The target was Psb28, a cyanobacterial protein associated with the assembly of photosystem II. Its binding site combined exposed strands, a hydrophobic patch formed partly by helices, and a neighbouring group of charged side chains.

Target sequence: MTARIQLAIGIDEEASDVKITRSKDGDTSVAVFFFESPNCMTGPNAATNEILGMYMIDEEGEIITRNVNAKFINGKSAGIEAIHKINGQYEWERFLRFMNRYAEANGMSLNKA

The starting binder was a nanobody: DVQLVESGGGVVQPGGSLRLSCVASGYTSSFYGPGWYRQAPGKEREKVAHIPNEDFVFYADSAKGRFTISRDESKNTVYLQMNSLRPEDTAAYYCRARRGYDAEAYWGQGTLVTVSS

Modelled complex:
């Protein structure tokens, strides 16, 4: 059960950047994922893929956001931005477990600063 | 325009330490997602460390425990403290960050790190 992110069903993606913002009281957080050259848009099946959201998939199941947006710089496509809102401690802890697993699957480790 | 300038590379023996600095110029307060990448001869550029926010950092498995990324917002500077250096750490090291949450990423010109006995 390898943790993965998909924008199109069955096509694994590697996020280019992740920005995480937490509220002062810690009750809400927003994670913004950016994909500069998503596999679903640049691979052999690019014309047939449908982007329905961002699926964060691991052995515990799926975390889904439908807030995905195309980004443009000077009129040219610059990638996909996905915004995931995290409400409450249970969602936050679930998200962190996913992020740790996803980092490990990509040869990275997530640590507290 | 915004520019990232790395410094601190050099030649060091195995087991040694170096501290890389990356200074952002061009008066931006919107830099986020800063990170360090490296490219060894004949290899693809790989992520070494990345700061998604104030509370978390990502490290490549090859760097974990030996490298520490940090940020000084008041100086628009990102650091990479590299300890216990090994010959396989030899590479050009590049700083990268984004302006605001915009898609455009900025890269430095790189600083060379050579680890050899």
């Amino acid at each position: 059960m390898t943790a993965r992110i998909q924008l199109a069903i069955g096509i694994d993606e590697e996020a280019s950047d992740v920005k995480i913002t937490r509220s002062k009281d810690g009750d809400t957080s927003v994670a913004v994922f950016f994909f500069e050259s998503p596999n679903c848009m640049t691979g052999p099946n690019a014309a047939t893929n449908e982007i329905l959201g961002m699926y964060m998939i691991d052995e515990e199941g799926e975390i889904i956001t439908r807030n995905v947006n195309a980004k443009f710089i000077n009129g040219k496509s610059a990638g996909i931005e996905a915004i995931h809102k995290i409400n409450g401690q249970y969602e936050w802890e679930r998200f962190l477990r996913f992020m740790n697993r996803y980092a490990e699957a990509n040869g990275m480790s997530l640590n507290k600063a | 325009d915004v520019q990232l300038v790395e410094s601190g590379g050099g030649v060091v023996q195995p087991g040694g330490s170096l501290r890389l600095s990356c200074v952002a110029s061009g008066y931006t307060s919107s830099f986020y997602g800063p990170g360090w990448y490296r490219q060894a001869p004949g290899k693809e550029r790989e992520k070494v460390a990345h700061i998604p926010n104030e509370d978390f950092v990502f490290y490549a498995d090859s760097a974990k425990g030996r490298f520490t990324i940090s940020r000084d917002e008041s100086k628009n500077t990102v650091y990479l403290q590299m300890n216990s250096l090994r010959p396989e750490d030899t590479a050009a090291y590049y700083c990268r960050a984004r302006r605001g949450y915009d898609a455009e990423a900025y890269w430095g010109q790189g600083t060379l790190v050579t680890v050899s006995s």

Residues are numbered sequentially along each chain, not by an antibody convention. Every structure, and every rise, fall or lack of change in binding, was computed rather than measured.

At the start, the binder's CDR2 made backbone hydrogen bonds to target I20, S109, N111 and A113, and laid F56 and F58 on the hydrophobic patch. In CDR3, R96 and R98 formed salt bridges with target D17 and E36. Each mutant was made from, and compared with, the best design so far, called the template.

## Mutant 1: P52L

With P52L in CDR2, computed binding went up sharply, and this mutant became the template. The proline had rested against target I20 and shared a backbone hydrogen bond with it. Leucine kept these contacts and also reached target V18, while binder Y59 gained contact with target N111. A branched hydrocarbon side chain, free of proline's backbone constraint, probably suited this nonpolar stretch of strand.

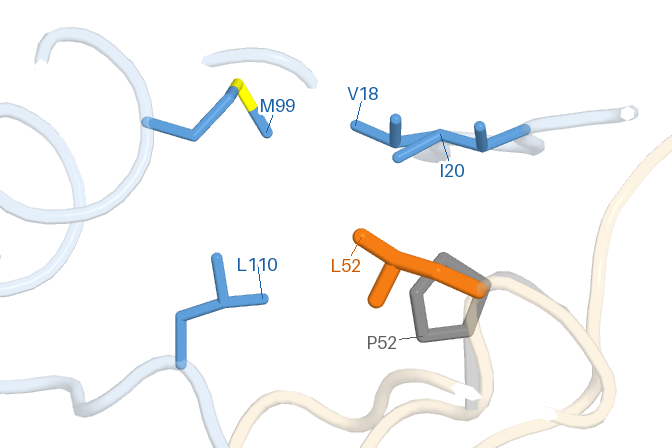
P52L is shown with the old side chain in gray, the new one in orange, and target V18, I20, M99 and L110 in blue. Only one of the repeated predictions is pictured each time, with dashes for its possible hydrogen bonds; the description keeps to bonds found in a majority of the models.

## Mutant 2: A103Q

The CDR3 swap A103Q sent computed binding far down, so the template kept alanine. Both the old and new side chains only grazed target I73, and the contacts did not explain so large a loss.

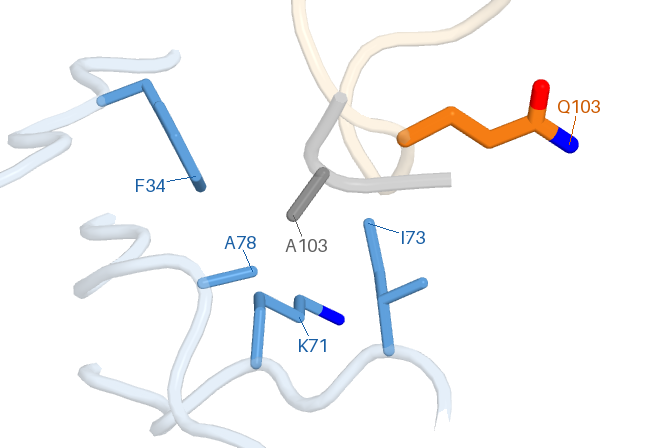
Binder swap A103Q is shown with target F34, K71, I73 and A78.

## Mutant 3: F58K

After F58K in CDR2, computed binding fell steeply, and the swap was dropped. Phenylalanine had lain against target V18, M99, A103 and L110, whereas the lysine mutant could not be placed reliably on the target. The likely cost was putting a charge, which prefers water, among nonpolar side chains.

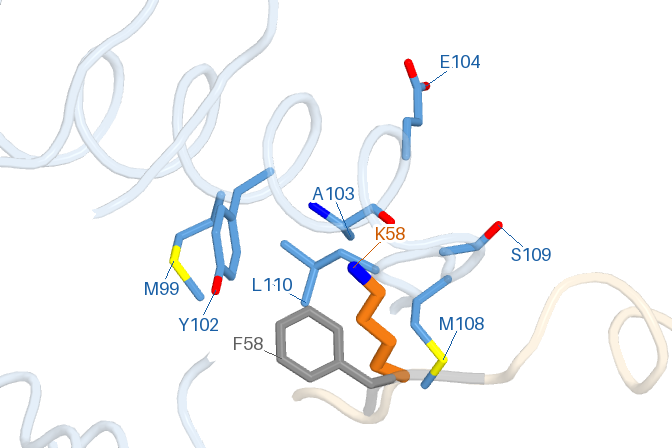
F58K is overlaid on the template's pose, near target M99, A103, M108 and L110.

## Mutant 4: Y59P

Y59P, also in CDR2, brought computed binding down heavily and was not kept. Tyrosine had touched target N111, and its backbone had hydrogen-bonded to that of target S109. The mutant had no dependable binding geometry. Proline lacks an amide hydrogen and restricts the backbone, so it may have disrupted the pairing with this strand.

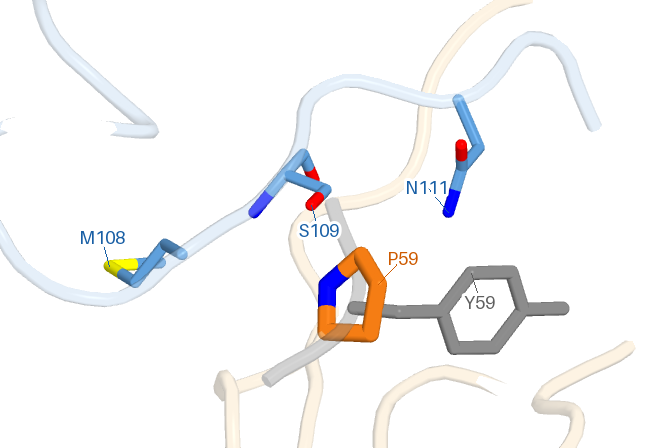
Y59P is shown beside target M108, S109 and N111.

## Mutant 5: S30Q/Y32Q

The CDR1 pair S30Q/Y32Q lowered computed binding, leaving the template as it was. Binder position 30 had no lasting contact with the target before or after. Y32 had leaned on target K19, which Q32 only brushed. That looser contact may have contributed, but the swaps were not tested separately.

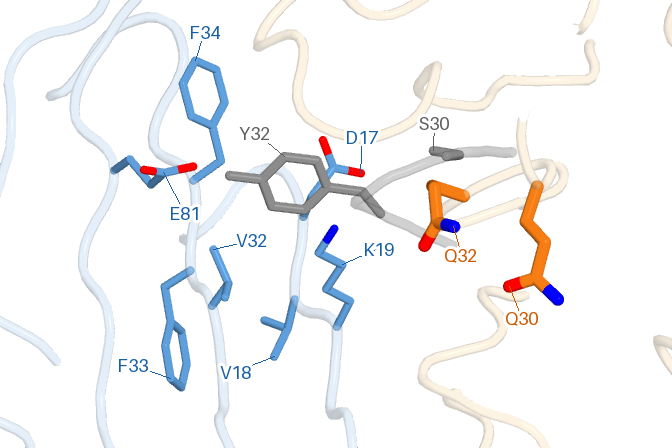
S30Q/Y32Q is shown with target D17, K19, V32, F34 and E81.

## Mutant 6: N53V/R96N/R98A

When N53V in CDR2 was combined with R96N/R98A in CDR3, computed binding went far down, and the template stood. N53 had touched target I20 and hydrogen-bonded to its backbone, while the arginines had paired with target D17 and E36. No reliable complex emerged for the mutant. Removing the positive charges facing an acidic patch was a plausible cause, although valine also lacked asparagine's hydrogen-bonding side chain.

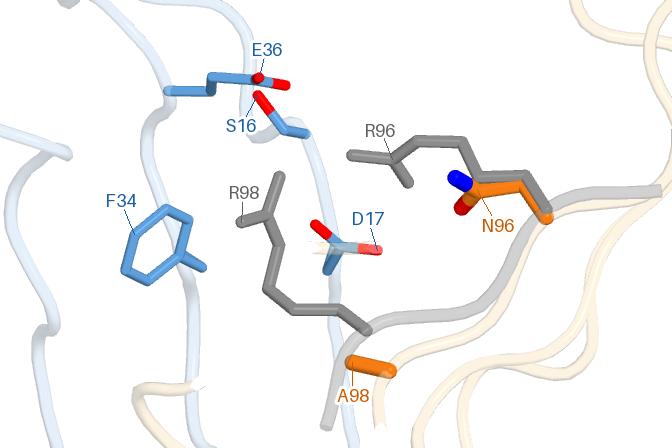
R96N/R98A is overlaid on the template's pose, with target S16, D17, F34 and E36.

## Mutant 7: N53V/F56I/R98K

N53V/F56I/R98K drove computed binding sharply down and was discarded. In the template, N53 had bonded to the backbone of target I20, F56 had nestled among target W92, L96, L110 and K112, and R98 had engaged target D17, E36 and F34. The mutant's placement was uncertain. Keeping a hydrophobic residue at binder position 56 and a positive one at 98 was not enough, but no single swap could be blamed.

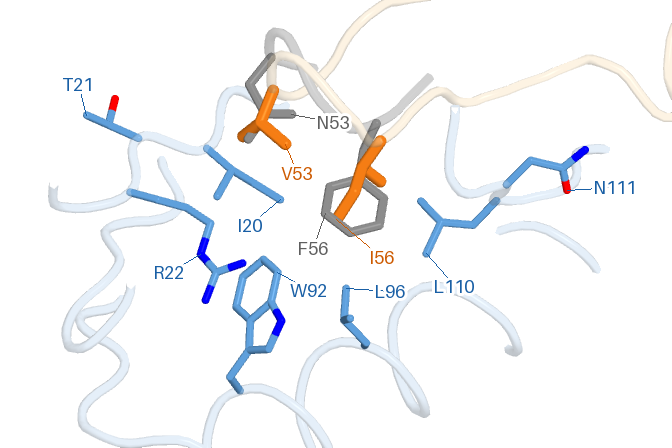
N53V/F56I is shown with target I20, W92, L96 and L110.

## Mutant 8: Y101G

With Y101G in CDR3, computed binding went up, giving a new template. Tyrosine and glycine alike made only glancing contact with target K71 and E81, but binder S29 gained a backbone hydrogen bond to target K19. Removing a bulky, little-used ring may have let the loops settle differently.

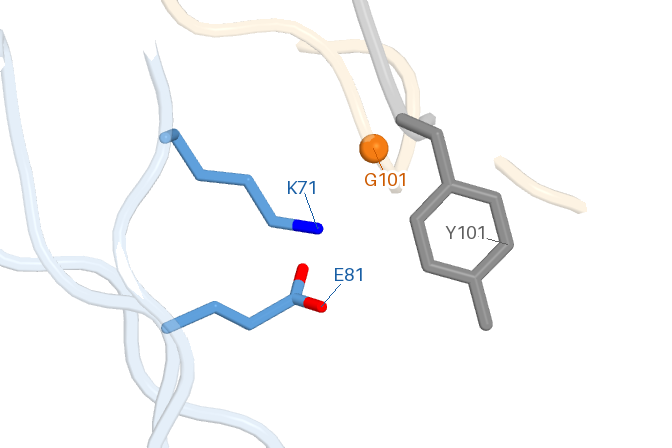
Y101G is shown near target K71 and E81.

## Mutant 9: F56L/V57T/G100D

F56L/V57T/G100D raised computed binding, and all three swaps entered the template. In CDR2, L56 retained the ring's contacts with target W92, L96, L110 and K112. T57 kept the backbone bond to target N111 but lost valine's packing there. In CDR3, G100 had only skimmed target E81, whereas D100 formed a salt bridge with target K19, which lost its bond to binder S29. Leucine appeared adequate for the hydrophobic patch, but the gain could not be assigned to one swap.

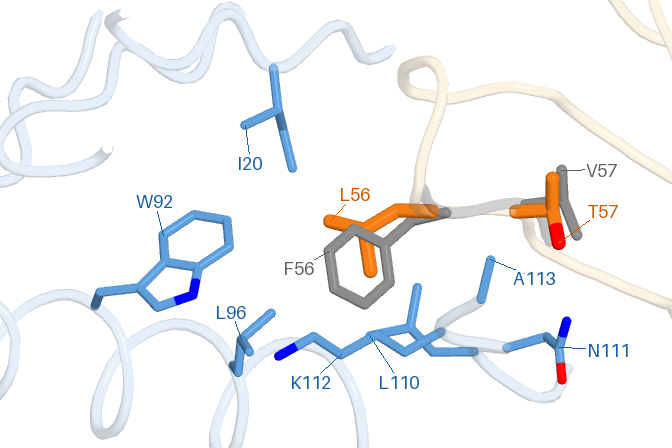
F56L/V57T is shown with target W92, L96, L110, N111 and K112.

## Mutant 10: R96K/D102L

The CDR3 pair R96K/D102L left computed binding about level and was not adopted. R96 had reached target D17, E36 and the backbone of S16, while lysine kept only the D17 salt bridge. Binder position 102 traded a faint contact with target F34 for one with I73, and binder D100 came near the like-charged target E81. In this combination, a positive charge facing D17 seemed sufficient at position 96.

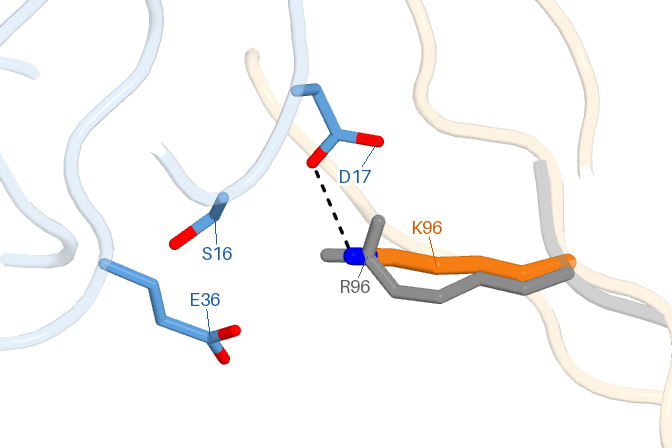
R96K is shown with target S16, D17 and E36.

## Mutant 11: F31Y

F31Y in CDR1 made no clear difference to computed binding, so phenylalanine stayed. Either ring scarcely met target K19, suggesting that the added hydroxyl had little to do at this edge of the interface.

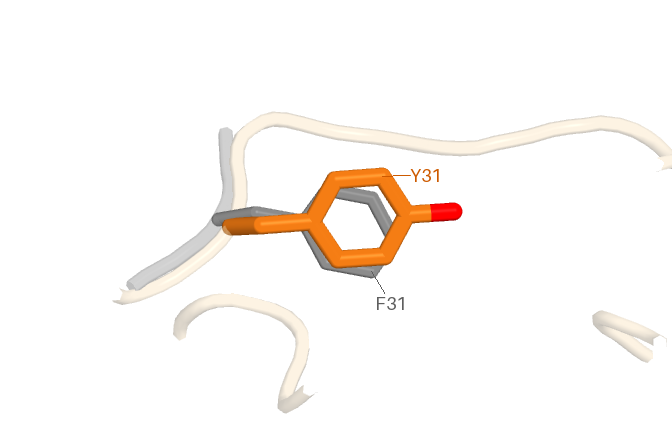
F31Y is shown with no target residue close enough to be drawn.

## Mutant 12: R98P

After R98P in CDR3, computed binding dropped steeply, and the template kept arginine. R98 had pressed against target D17 and F34 and formed salt bridges with D17 and E36. The mutant could not be positioned with confidence. Proline removed both charge and reach and may also have distorted the loop, any of which could account for the loss.

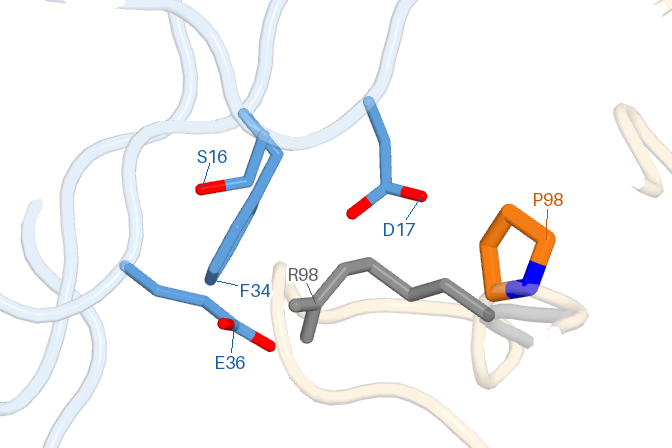
R98P is overlaid on the template's pose, beside target S16, D17, F34 and E36.

## Mutant 13: D100P

With D100P in the same loop, computed binding held steady, and the template was unchanged. Proline gave up the salt bridge to target K19 and made no stable contact of its own, while binder S29 regained its backbone bond to K19. The bridge therefore looked dispensable, perhaps because the lysine had another partner available.

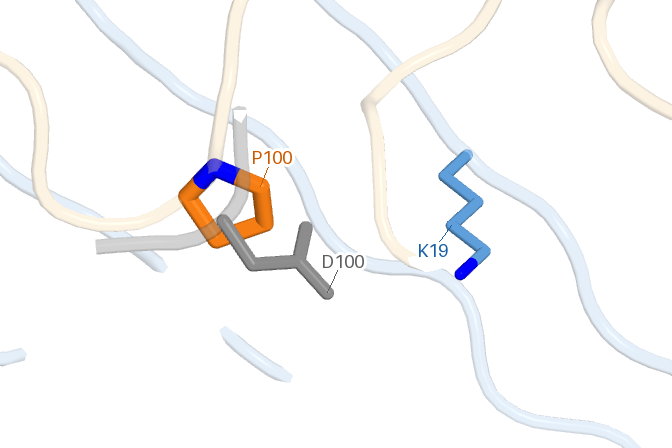
D100P is shown near target K19.

## Mutant 14: G33E/L56H

G33E/L56H, spanning CDR1 and CDR2, took computed binding far down and was set aside. G33 had lightly touched target V18 and K19, and L56 had sat against target W92, L96, L110 and K112. No trustworthy arrangement was found for the mutant. Glutamate may have crowded the strand, or polar histidine may have suited the hydrophobic patch poorly.

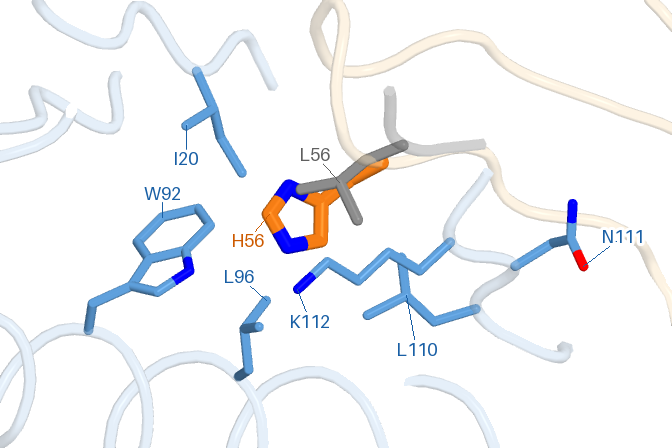
L56H is overlaid on the template's pose, among target W92, L96, L110 and K112.

## Mutant 15: F31L/N53S

F31L/N53S left computed binding essentially unchanged and was not carried forward. L31 lost the ring's marginal contact with target K19. S53 still touched target I20 but lacked asparagine's hydrogen bond to its backbone. Binder Y32 also lost its contacts with target V32, F34 and E81, so none of these interactions appeared essential.

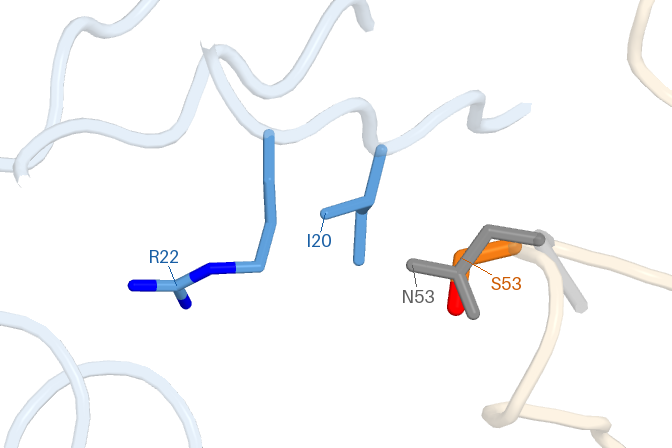
N53S is shown with target I20 and R22.

## Mutant 16: L52V/T57H/D100E

For L52V/T57H/D100E, computed binding stayed about the same, and the template was retained. V52 kept the packing and backbone bond at target I20 but no longer reached V18. H57 preserved the backbone bond to target N111 and added contact with A113, while E100 maintained the bridge to target K19. Target M108 now met binder F58 instead of D61. Side chains apparently had some latitude here while the backbone pairing survived.

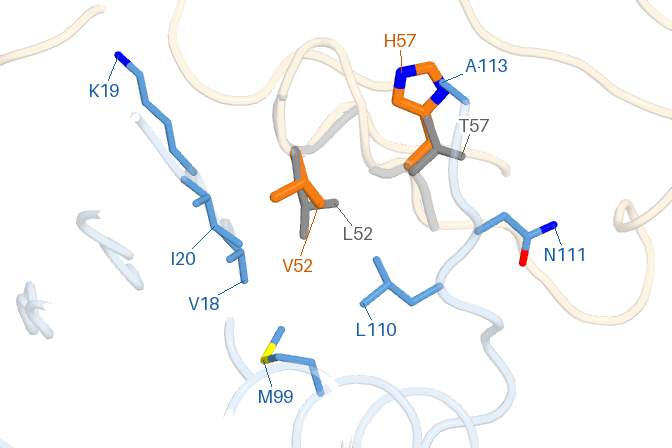
L52V/T57H is shown with target V18, I20, N111 and A113.

## Mutant 17: D100T

D100T had a neutral effect on computed binding, so aspartate remained. Threonine replaced the salt bridge with slight contacts to target K19 and E81. Meanwhile, binder G101 gained a backbone hydrogen bond to target E81, and binder A103 settled against target K71. Either these offset the loss or the bridge had contributed little.

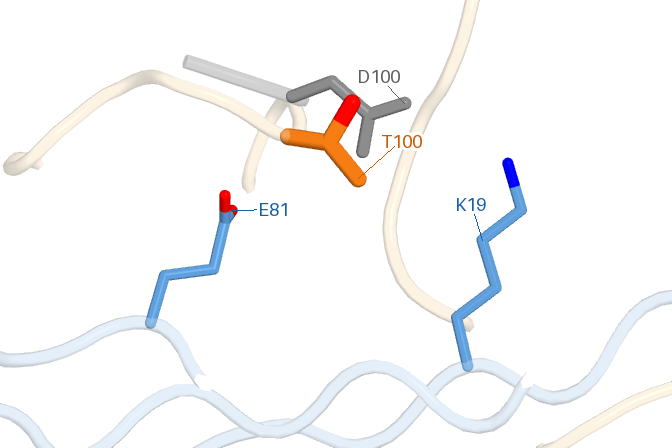
D100T is shown near target K19 and E81.

## Mutant 18: Y32S/F58L

With Y32S in CDR1 and F58L in CDR2, computed binding went up, and the pair joined the template. Y32 had spread across target D17, V18, K19, V32 and F34 and hydrogen-bonded to E81, whereas serine touched only K19. L58 kept target L110 but exchanged M99 and A103 for M108.

CDR3 contacts shifted too. Binder R98 switched a salt bridge from target E36 to E81 and stopped packing against D17, though it stayed paired with that charge. Binder R96 lost its bond to target S16, and D100 gained packing against target K19. The smaller side chains may have allowed a better overall fit, but neither swap was isolated.

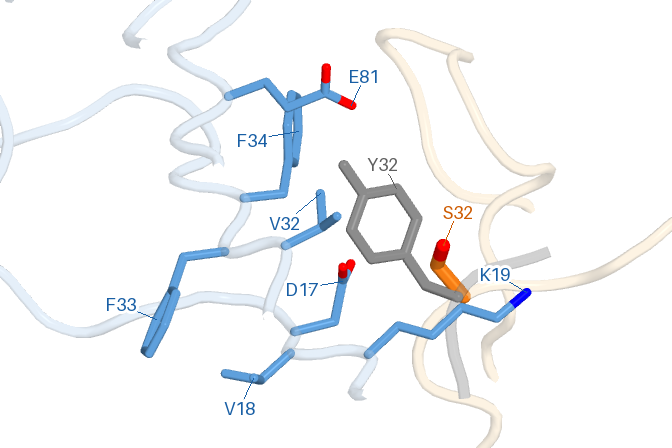
Y32S is shown with target D17, V18, K19, V32, F34 and E81.

## The resulting design

Mutant 18 was the best overall, carrying Y32S/P52L/F56L/V57T/F58L/G100D/Y101G. Its computed binding was far above that of the starting nanobody, and its interface was predicted with confidence.

Final sequence: DVQLVESGGGVVQPGGSLRLSCVASGYTSSFSGPGWYRQAPGKEREKVAHILNEDLTLYADSAKGRFTISRDESKNTVYLQMNSLRPEDTAAYYCRARRDGDAEAYWGQGTLVTVSS

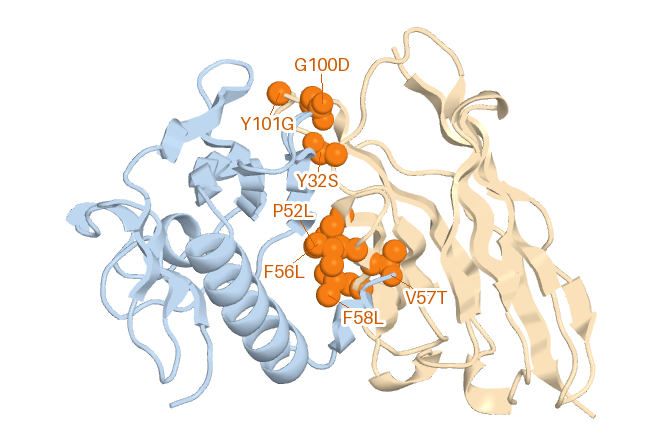
The whole final complex is shown with the target in pale blue, the binder in pale orange, and side chains that differ from the start as orange spheres.

## What the target wanted

The predictions favored a CDR2 whose backbone paired with the target, through binder positions 52, 55, 57 and 59, with framework D61 extending the pairing to target G107. They also favored hydrophobic side chains at binder position 52, against target I20, and at 56 and 58, around target W92, L96, M108 and L110. Leucine served at all three, so aromatic rings were not required.

In CDR3, the predictions favored positive charge facing the acidic patch around target D17. Arginine was the only supported choice at binder position 98, while lysine was tolerated at 96 in one combination. Alanine was preferred to glutamine at 103, and glycine to tyrosine at 101. Binder positions 31, 57 and 100 accepted varied side chains, and serine at 32 did well alongside L58.

The binder swaps to avoid, on these predictions, were lysine at 58, proline at 59 or 98, glutamine at 103, and a return to proline at 52. S30Q/Y32Q, G33E/L56H and the combinations containing N53V were also disfavored, though only as groups.